# Editing a nanobody against a peptidase S26 domain-containing protein

The target was a peptidase S26 domain-containing protein from Alphaproteobacteria, and the sequence used may represent one domain of it.

Target sequence: MSDPVVIPLSAVASQTVLVPLSSQSIQLDIAQLATGLFMNITLNGTLVMAGVLCQDRTWIVRKSYFGLPGDLVFVDTMGTDDPDYSGLGKRYLLYYQEGQNV

Starting nanobody (VHH): ELQLVESGGGLVQAGGSLTVSCAASGFVRNIQFEGWSRQAPGKERELVAAIHNDGSTDYADTVKGRFTISRDNAKNTLYLQMNSLKPEDTAMYYCAKLSILKYDVNLYWGQGTQVTVSG

The site on the target combined strands bearing Val73, Val75, Leu93, Tyr95 and Gln97 with loops bearing Met1, Pro4, Arg57, Trp59, Thr77, Met78, Lys90 and Gln100. Numbering is sequential along each chain and follows no antibody scheme.

All structures and outcomes were computed rather than measured, with binding judged by how a structure prediction model scored each interface. Each variant was compared with the parent sequence, the best design up to that point.

## Ile100→Tyr

With Ile100→Tyr in CDR3, predicted affinity was much lower. The isoleucine had rested against target Pro4 and Tyr95, a suitable pairing of a branched hydrocarbon with two rings. The tyrosine variant could not be placed confidently on the target. A flat side chain with a polar tip may have fitted that surface poorly.

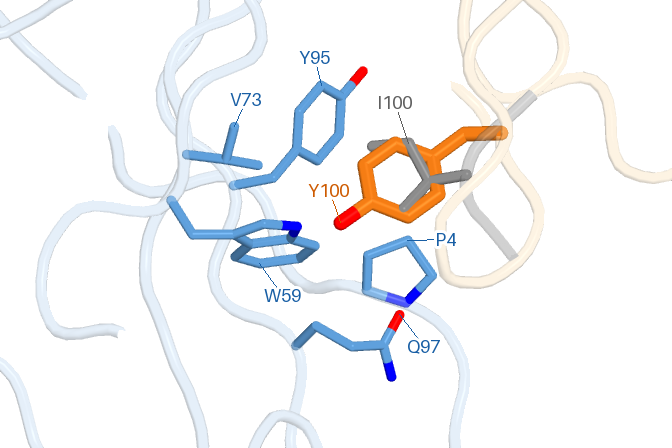
Binder Ile100→Tyr beside target Pro4, Trp59 and Tyr95, with the old side chain gray, the new one orange and target residues blue. Here and below, any dashes link polar atoms that lie close in one sampled model; the text follows the consensus of the predictions, so the two can differ.

## His52→Trp

The CDR2 edit His52→Trp was predicted to be deleterious. Both rings touched target Leu93, but binder Phe33 lost its own contact with that leucine, and binder Leu47 parted from target Lys90. The larger indole may have crowded its neighbours. Gains elsewhere, a backbone hydrogen bond from binder Tyr103 to target Trp59 and contact between binder Val105 and target Val73, did not compensate.

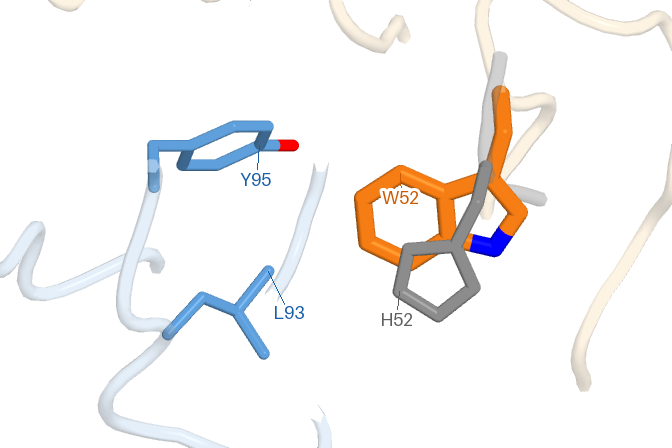
Binder His52→Trp near target Leu93 and Tyr95.

## Gln32→Leu/Lys102→Val

Combining Gln32→Leu in CDR1 with Lys102→Val in CDR3 made the modelled interaction weaker. Leu32 preserved the glutamine's contacts with target Pro4 and Tyr95. Val102 stayed against target Met1 and added a backbone hydrogen bond to target Gln100. However, binder Leu47, His52 and Tyr103 lost their packing against target Lys90, Leu93 and Gln100, respectively. These scattered losses may explain the result, which could not be assigned to either edit.

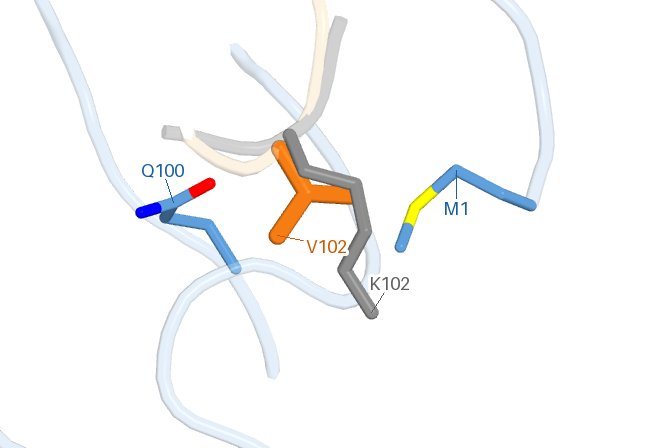
Binder Lys102→Val with target Met1 and Gln100.

## Tyr103→Asn

Tyr103→Asn in CDR3 was predicted to be neutral, and the parent sequence was retained. The tyrosine had lain against target Gln100, whereas the small asparagine formed a hydrogen bond with it. Binder His52 also lost contact with target Leu93. In this setting, a polar interaction apparently served about as well as the aromatic ring.

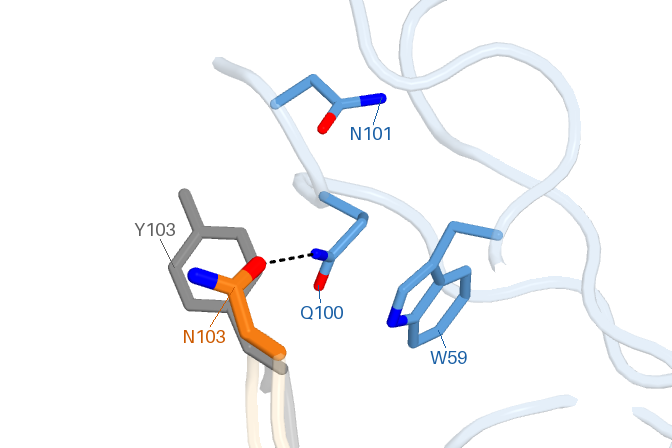
Binder Tyr103→Asn beside target Trp59, Gln100 and Asn101.

## Phe33→Thr

The variant carrying Phe33→Thr in CDR1 was expected to be a much weaker binder. Phenylalanine had spanned target Thr77 and Leu93, linking a loop to a strand. With threonine, the model found no reliable binding arrangement. The shorter, more polar side chain probably could not cover the same surface.

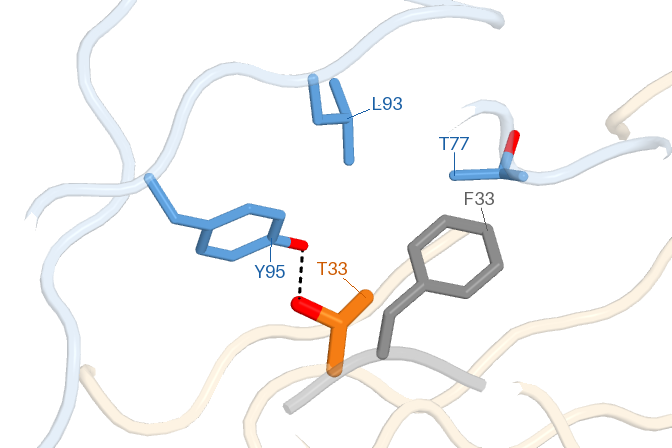
Binder Phe33→Thr near target Thr77, Leu93 and Tyr95.

## Phe33→Pro

At the same position, Phe33→Pro was far inferior by the score. It removed the ring that had met target Thr77 and Leu93, and the complex became uncertain. Proline is nonpolar, but it has little reach and restricts the backbone. Taken with the threonine result, this suggested that the position needed a large side chain.

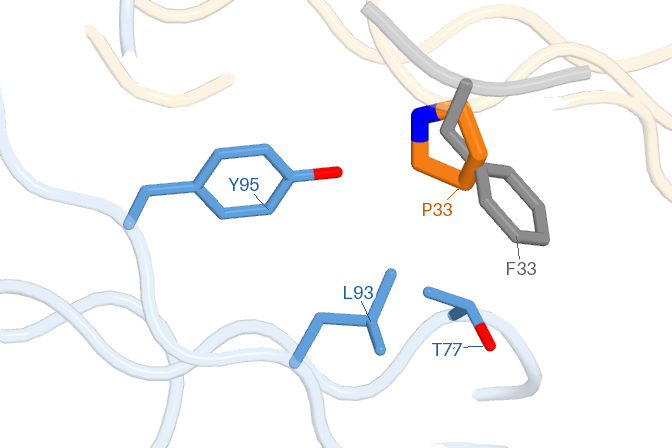
Binder Phe33→Pro with target Thr77, Leu93 and Tyr95.

## Asn53→Tyr/Val105→His

Predicted affinity was much lower for Asn53→Tyr/Val105→His. Asn53 in CDR2 had only grazed target Asp3, while Val105 in CDR3 had sat against target Arg57 and Trp59. The variant gave no dependable structure from which to read new contacts. A polar imidazole may have been a poor substitute for the compact valine, although the added bulk at position 53 could also have been responsible.

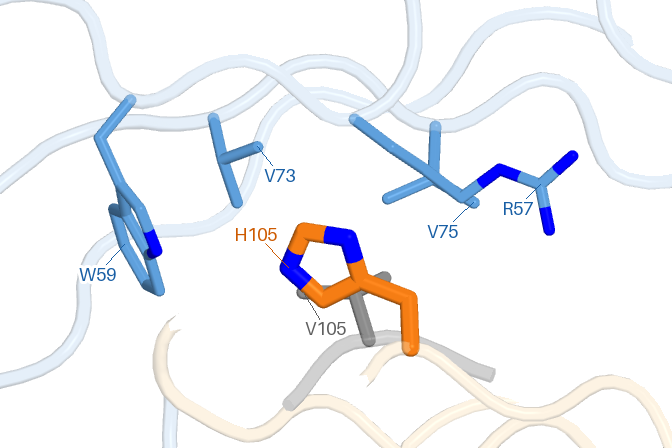
Binder Val105→His among target Arg57, Trp59, Val73 and Val75.

## Lys102→Gly

Lys102→Gly in CDR3 was predicted to be beneficial, and this variant became the parent sequence. Lysine had leaned on target Met1, whereas glycine only skimmed target Met1, Trp59 and Gln97. The gains lay elsewhere: binder Tyr103 formed a backbone hydrogen bond to target Trp59, and binder framework residue Trp109 reached target Gly79. Glycine permits backbone angles that other residues disfavor, so it may have let the loop settle more comfortably. An edit can thus act through its neighbours.

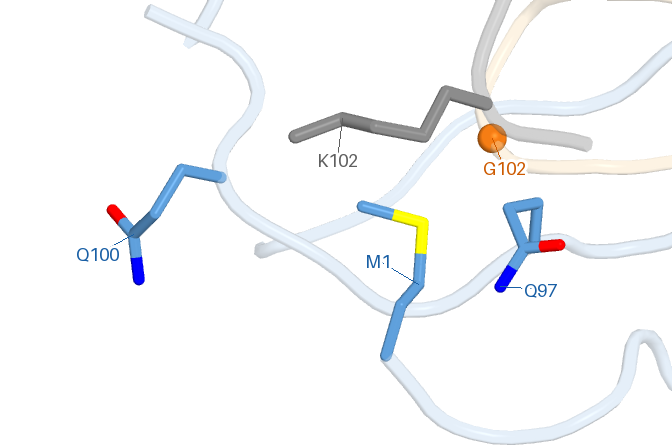
Binder Lys102→Gly beside target Met1, Gln97 and Gln100.

## Val105→Thr

The modelled interaction became weaker with Val105→Thr in CDR3. Valine had touched target Arg57, Trp59 and Val75, but threonine kept only Arg57. Because the two side chains are nearly the same shape, differing by a hydroxyl in place of a methyl group, the comparison pointed to a preference for nonpolar surface here.

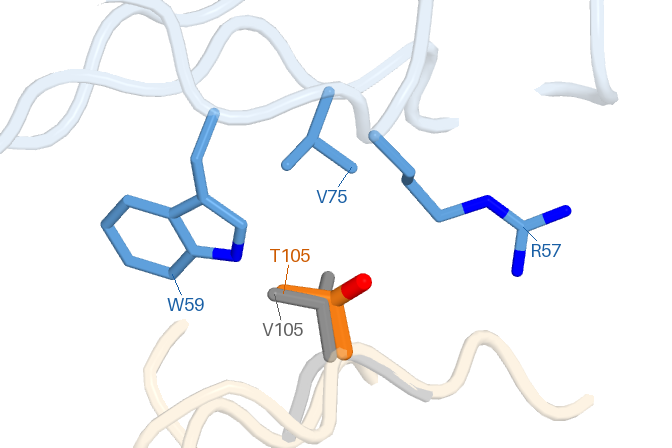
Binder Val105→Thr with target Arg57, Trp59 and Val75.

## Phe33→Trp/Leu107→Val

For Phe33→Trp/Leu107→Val, predicted affinity was higher, and both edits joined Gly102 in the parent sequence. In CDR1, tryptophan covered target Thr77 and Leu93, as phenylalanine had. In CDR3, Leu107 had pressed against target Thr77 and Gly79, while the shorter valine merely brushed target Arg57, Val75, Asp76 and Thr77. The broader ring may have buried more surface, or the smaller residue may have eased crowding. Neither edit was examined alone, so the gain belonged to the pair.

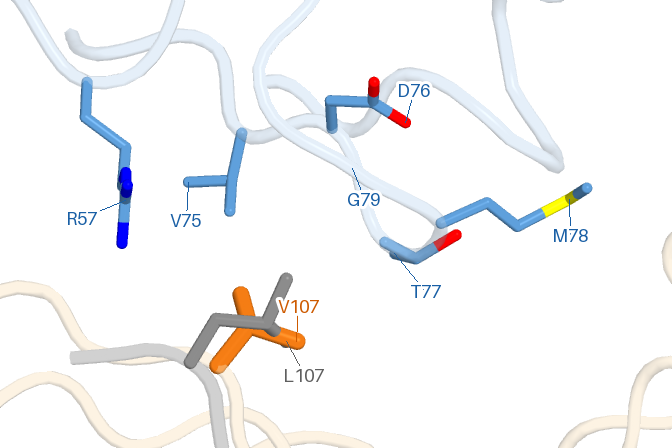
Binder Leu107→Val near target Arg57 and the segment from Val75 to Gly79.

## Ile100→Trp

Ile100→Trp in CDR3 was inferior by the score. Tryptophan retained the isoleucine's contacts with target Pro4 and Tyr95, extended to target Trp59, Val73 and Gln97, and formed a hydrogen bond with that glutamine. Meanwhile, binder Gln32 lost contact with target Tyr95, and the backbone hydrogen bonds from binder Tyr59 to target Lys90 and from binder Tyr103 to target Trp59 disappeared. Accommodating the indole apparently cost the wider interface more than it gained locally.

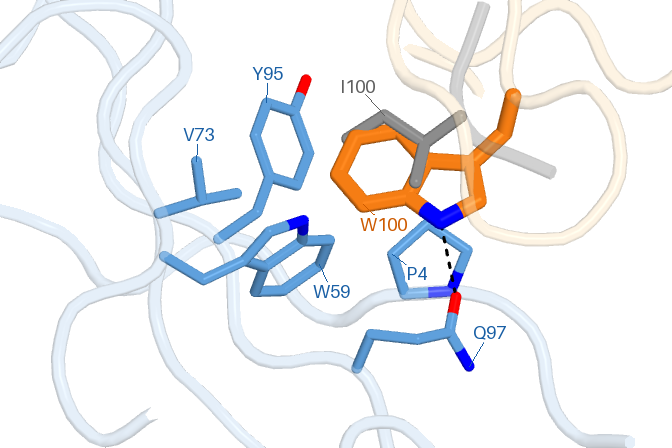
Binder Ile100→Trp among target Pro4, Trp59, Val73, Tyr95 and Gln97.

## Leu98→Arg/Tyr103→Phe

The CDR3 pair Leu98→Arg/Tyr103→Phe was predicted to be strongly deleterious. Leu98 had nestled against target Val75 and Tyr95, and Tyr103 had engaged target Trp59 through packing and a backbone hydrogen bond. The variant could not be positioned with confidence. Placing a charge against a largely nonpolar patch was the more drastic chemical change, but this variant alone could not separate the edits.

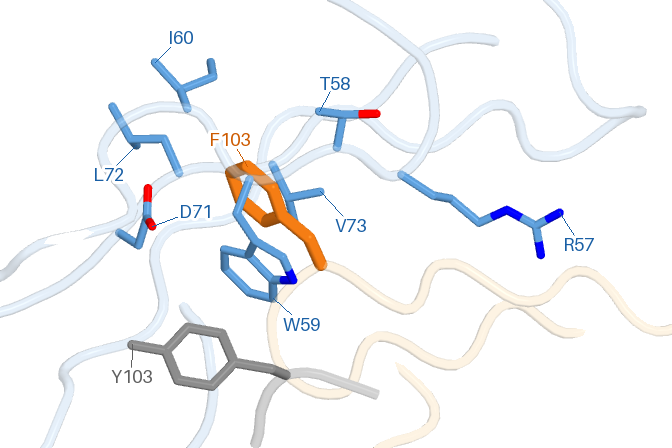
Binder Tyr103→Phe, with the variant superimposed on the parent's pose, near target Arg57, Trp59, Asp71 and Val73.

## Trp33→Gly/His52→Phe

With Trp33→Gly in CDR1 and His52→Phe in CDR2, the nanobody was expected to be a much weaker binder. Tryptophan had covered target Thr77 and Leu93, whereas glycine made no consistent contact. Phe52 met target Leu93 as histidine had. A new salt bridge between binder Asp58 and target Lys90, and contact between binder Ile100 and target Trp59, did not offset the change. Loss of the large ring was the likelier cause, given the earlier edits at position 33, although Phe52 may have contributed.

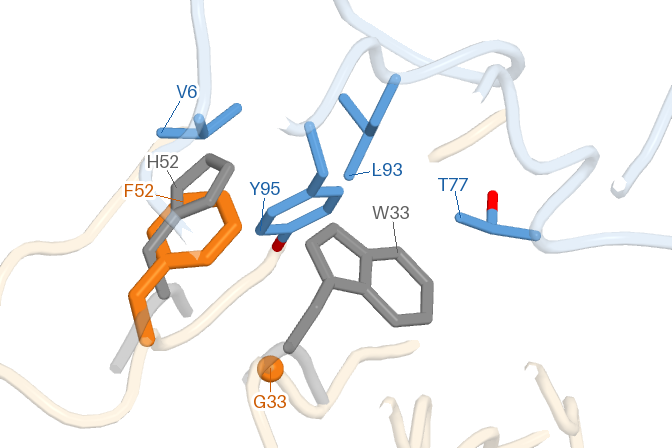
Binder Trp33→Gly/His52→Phe with target Val6, Thr77, Leu93 and Tyr95.

## Tyr103→Phe

On its own, Tyr103→Phe in CDR3 made the modelled interaction stronger, and it was carried into the parent sequence. Phenylalanine kept the packing and backbone hydrogen bond with target Trp59 while also reaching target Met1, Gln97, Gly99, Gln100 and Asn101. Binder framework residue Ser37 gained contact with target Met78.

Removing the hydroxyl may have let the ring lie closer to the end of the target chain. Asparagine had been neutral here, but that was before Gly102 was introduced and this position engaged target Trp59. The result also implicated Leu98→Arg in the outcome of Leu98→Arg/Tyr103→Phe, which had been made from the same parent sequence.

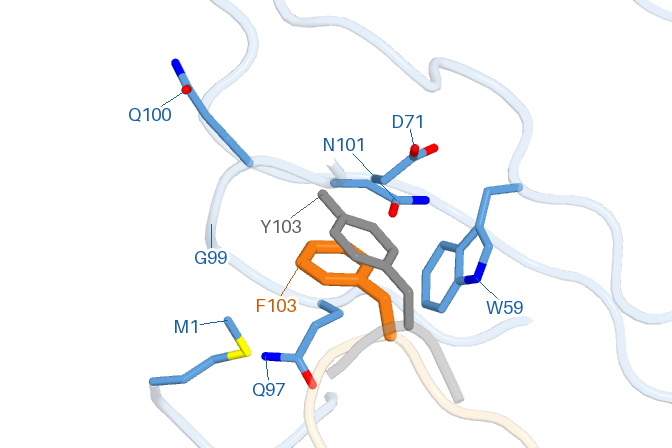
Binder Tyr103→Phe among target Met1, Trp59, Gln97, Gly99, Gln100 and Asn101.

## Ala96→Ser/Leu98→Tyr

Ala96→Ser/Leu98→Tyr, at the start of CDR3, gave a much lower predicted affinity. Ala96 had made only glancing contact with target Thr77, while Leu98 had lain on target Val75 and Tyr95. No trustworthy arrangement emerged for the variant. Like arginine, tyrosine is longer and more polar than leucine and may not have fitted that patch, although an effect of the serine could not be excluded.

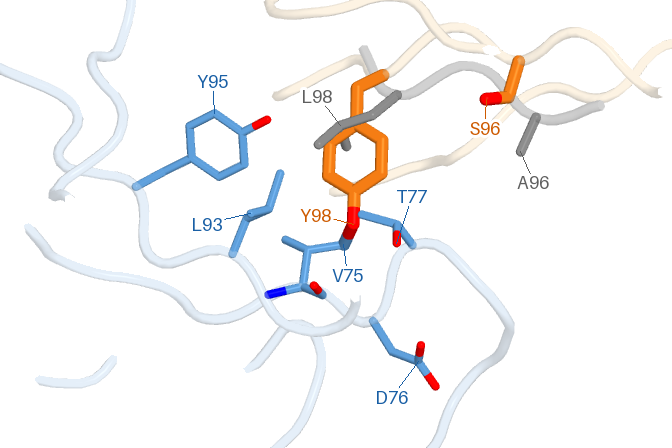
Binder Ala96→Ser/Leu98→Tyr near target Val75, Thr77, Leu93 and Tyr95.

## Val105→Phe/Val107→Arg

The CDR3 variant Val105→Phe/Val107→Arg was far inferior by the score. Phe105 kept the valine's contacts with target Arg57, Trp59 and Val75 and added Val73. Arg107, replacing a valine that had hardly reached the target, lay along target Thr77, Met78 and Gly79 and formed hydrogen bonds to the backbone of target Asp76 and Gly79.

However, binder Leu98 lost contact with target Tyr95, and binder Phe103 lost both its backbone hydrogen bond to target Trp59 and its contact with target Gln97. One or both larger side chains may have pushed the loop out of position.

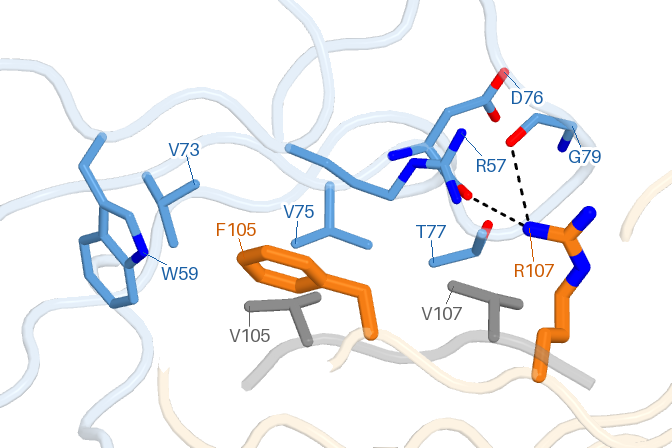
Binder Val105→Phe/Val107→Arg with target Arg57, Trp59, Val73, Val75, Asp76, Thr77 and Gly79.

## Asp58→Ile/Ile100→Leu

Asp58→Ile/Ile100→Leu was predicted to be highly deleterious. Asp58 in CDR2 had made no persistent contact, while Ile100 in CDR3 had rested on target Pro4 and Tyr95. The variant's placement was too uncertain for contacts to explain the result. Leucine's different branching may have mattered, as may the loss of charge at position 58.

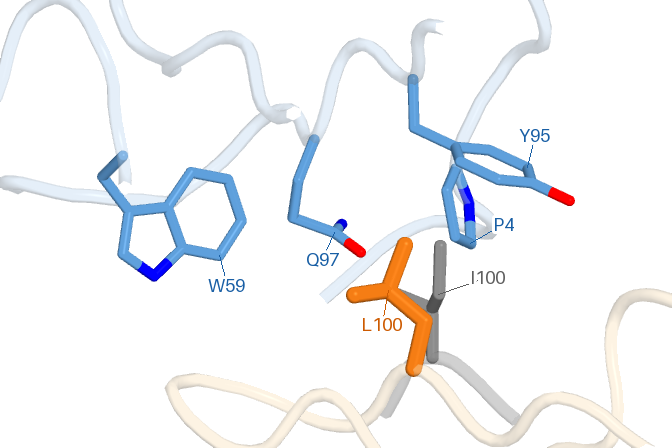
Binder Ile100→Leu beside target Pro4, Trp59, Tyr95 and Gln97.

## The resulting design

The best design carried Phe33→Trp/Lys102→Gly/Tyr103→Phe/Leu107→Val. Its interface was modelled with confidence, and its predicted affinity was much higher than that of the starting nanobody.

Final sequence: ELQLVESGGGLVQAGGSLTVSCAASGFVRNIQWEGWSRQAPGKERELVAAIHNDGSTDYADTVKGRFTISRDNAKNTLYLQMNSLKPEDTAMYYCAKLSILGFDVNVYWGQGTQVTVSG

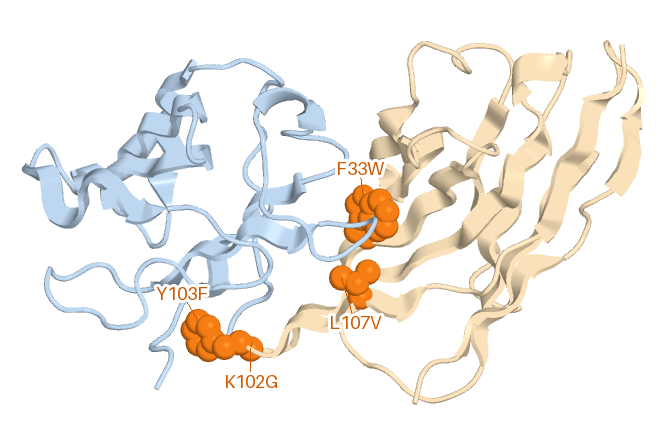
The whole final complex, with the target pale blue, the binder pale orange and the side chains that differ from the start shown as orange spheres.

## What this target wants from a binder

The predictions favored aromatic side chains at two binder positions: a large ring at 33, over target Thr77 and Leu93, and phenylalanine at 103, against target Trp59 and the end of the chain. Tryptophan did best at 33, in combination with valine at 107. Glycine was favored at 102, possibly because it helped residue 103 approach the target.

Compact aliphatic residues were preferred at the other main CDR3 contacts: Leu98 on target Val75 and Tyr95, Ile100 on target Pro4 and Tyr95, and Val105 on target Arg57, Trp59 and Val75. Binder Gln32 and His52 supported this surface, while framework Ser37, Arg45, Leu47 and Trp109, which were never varied, gathered around target Met78.

The predictions disfavored small residues at binder position 33, tryptophan at 52, arginine at 98, aromatic rings at 100, added polarity at 105, and enlarging 105 and 107 together. They favored side chains that fitted the existing interface over bulkier ones that gained contacts at their neighbours' expense.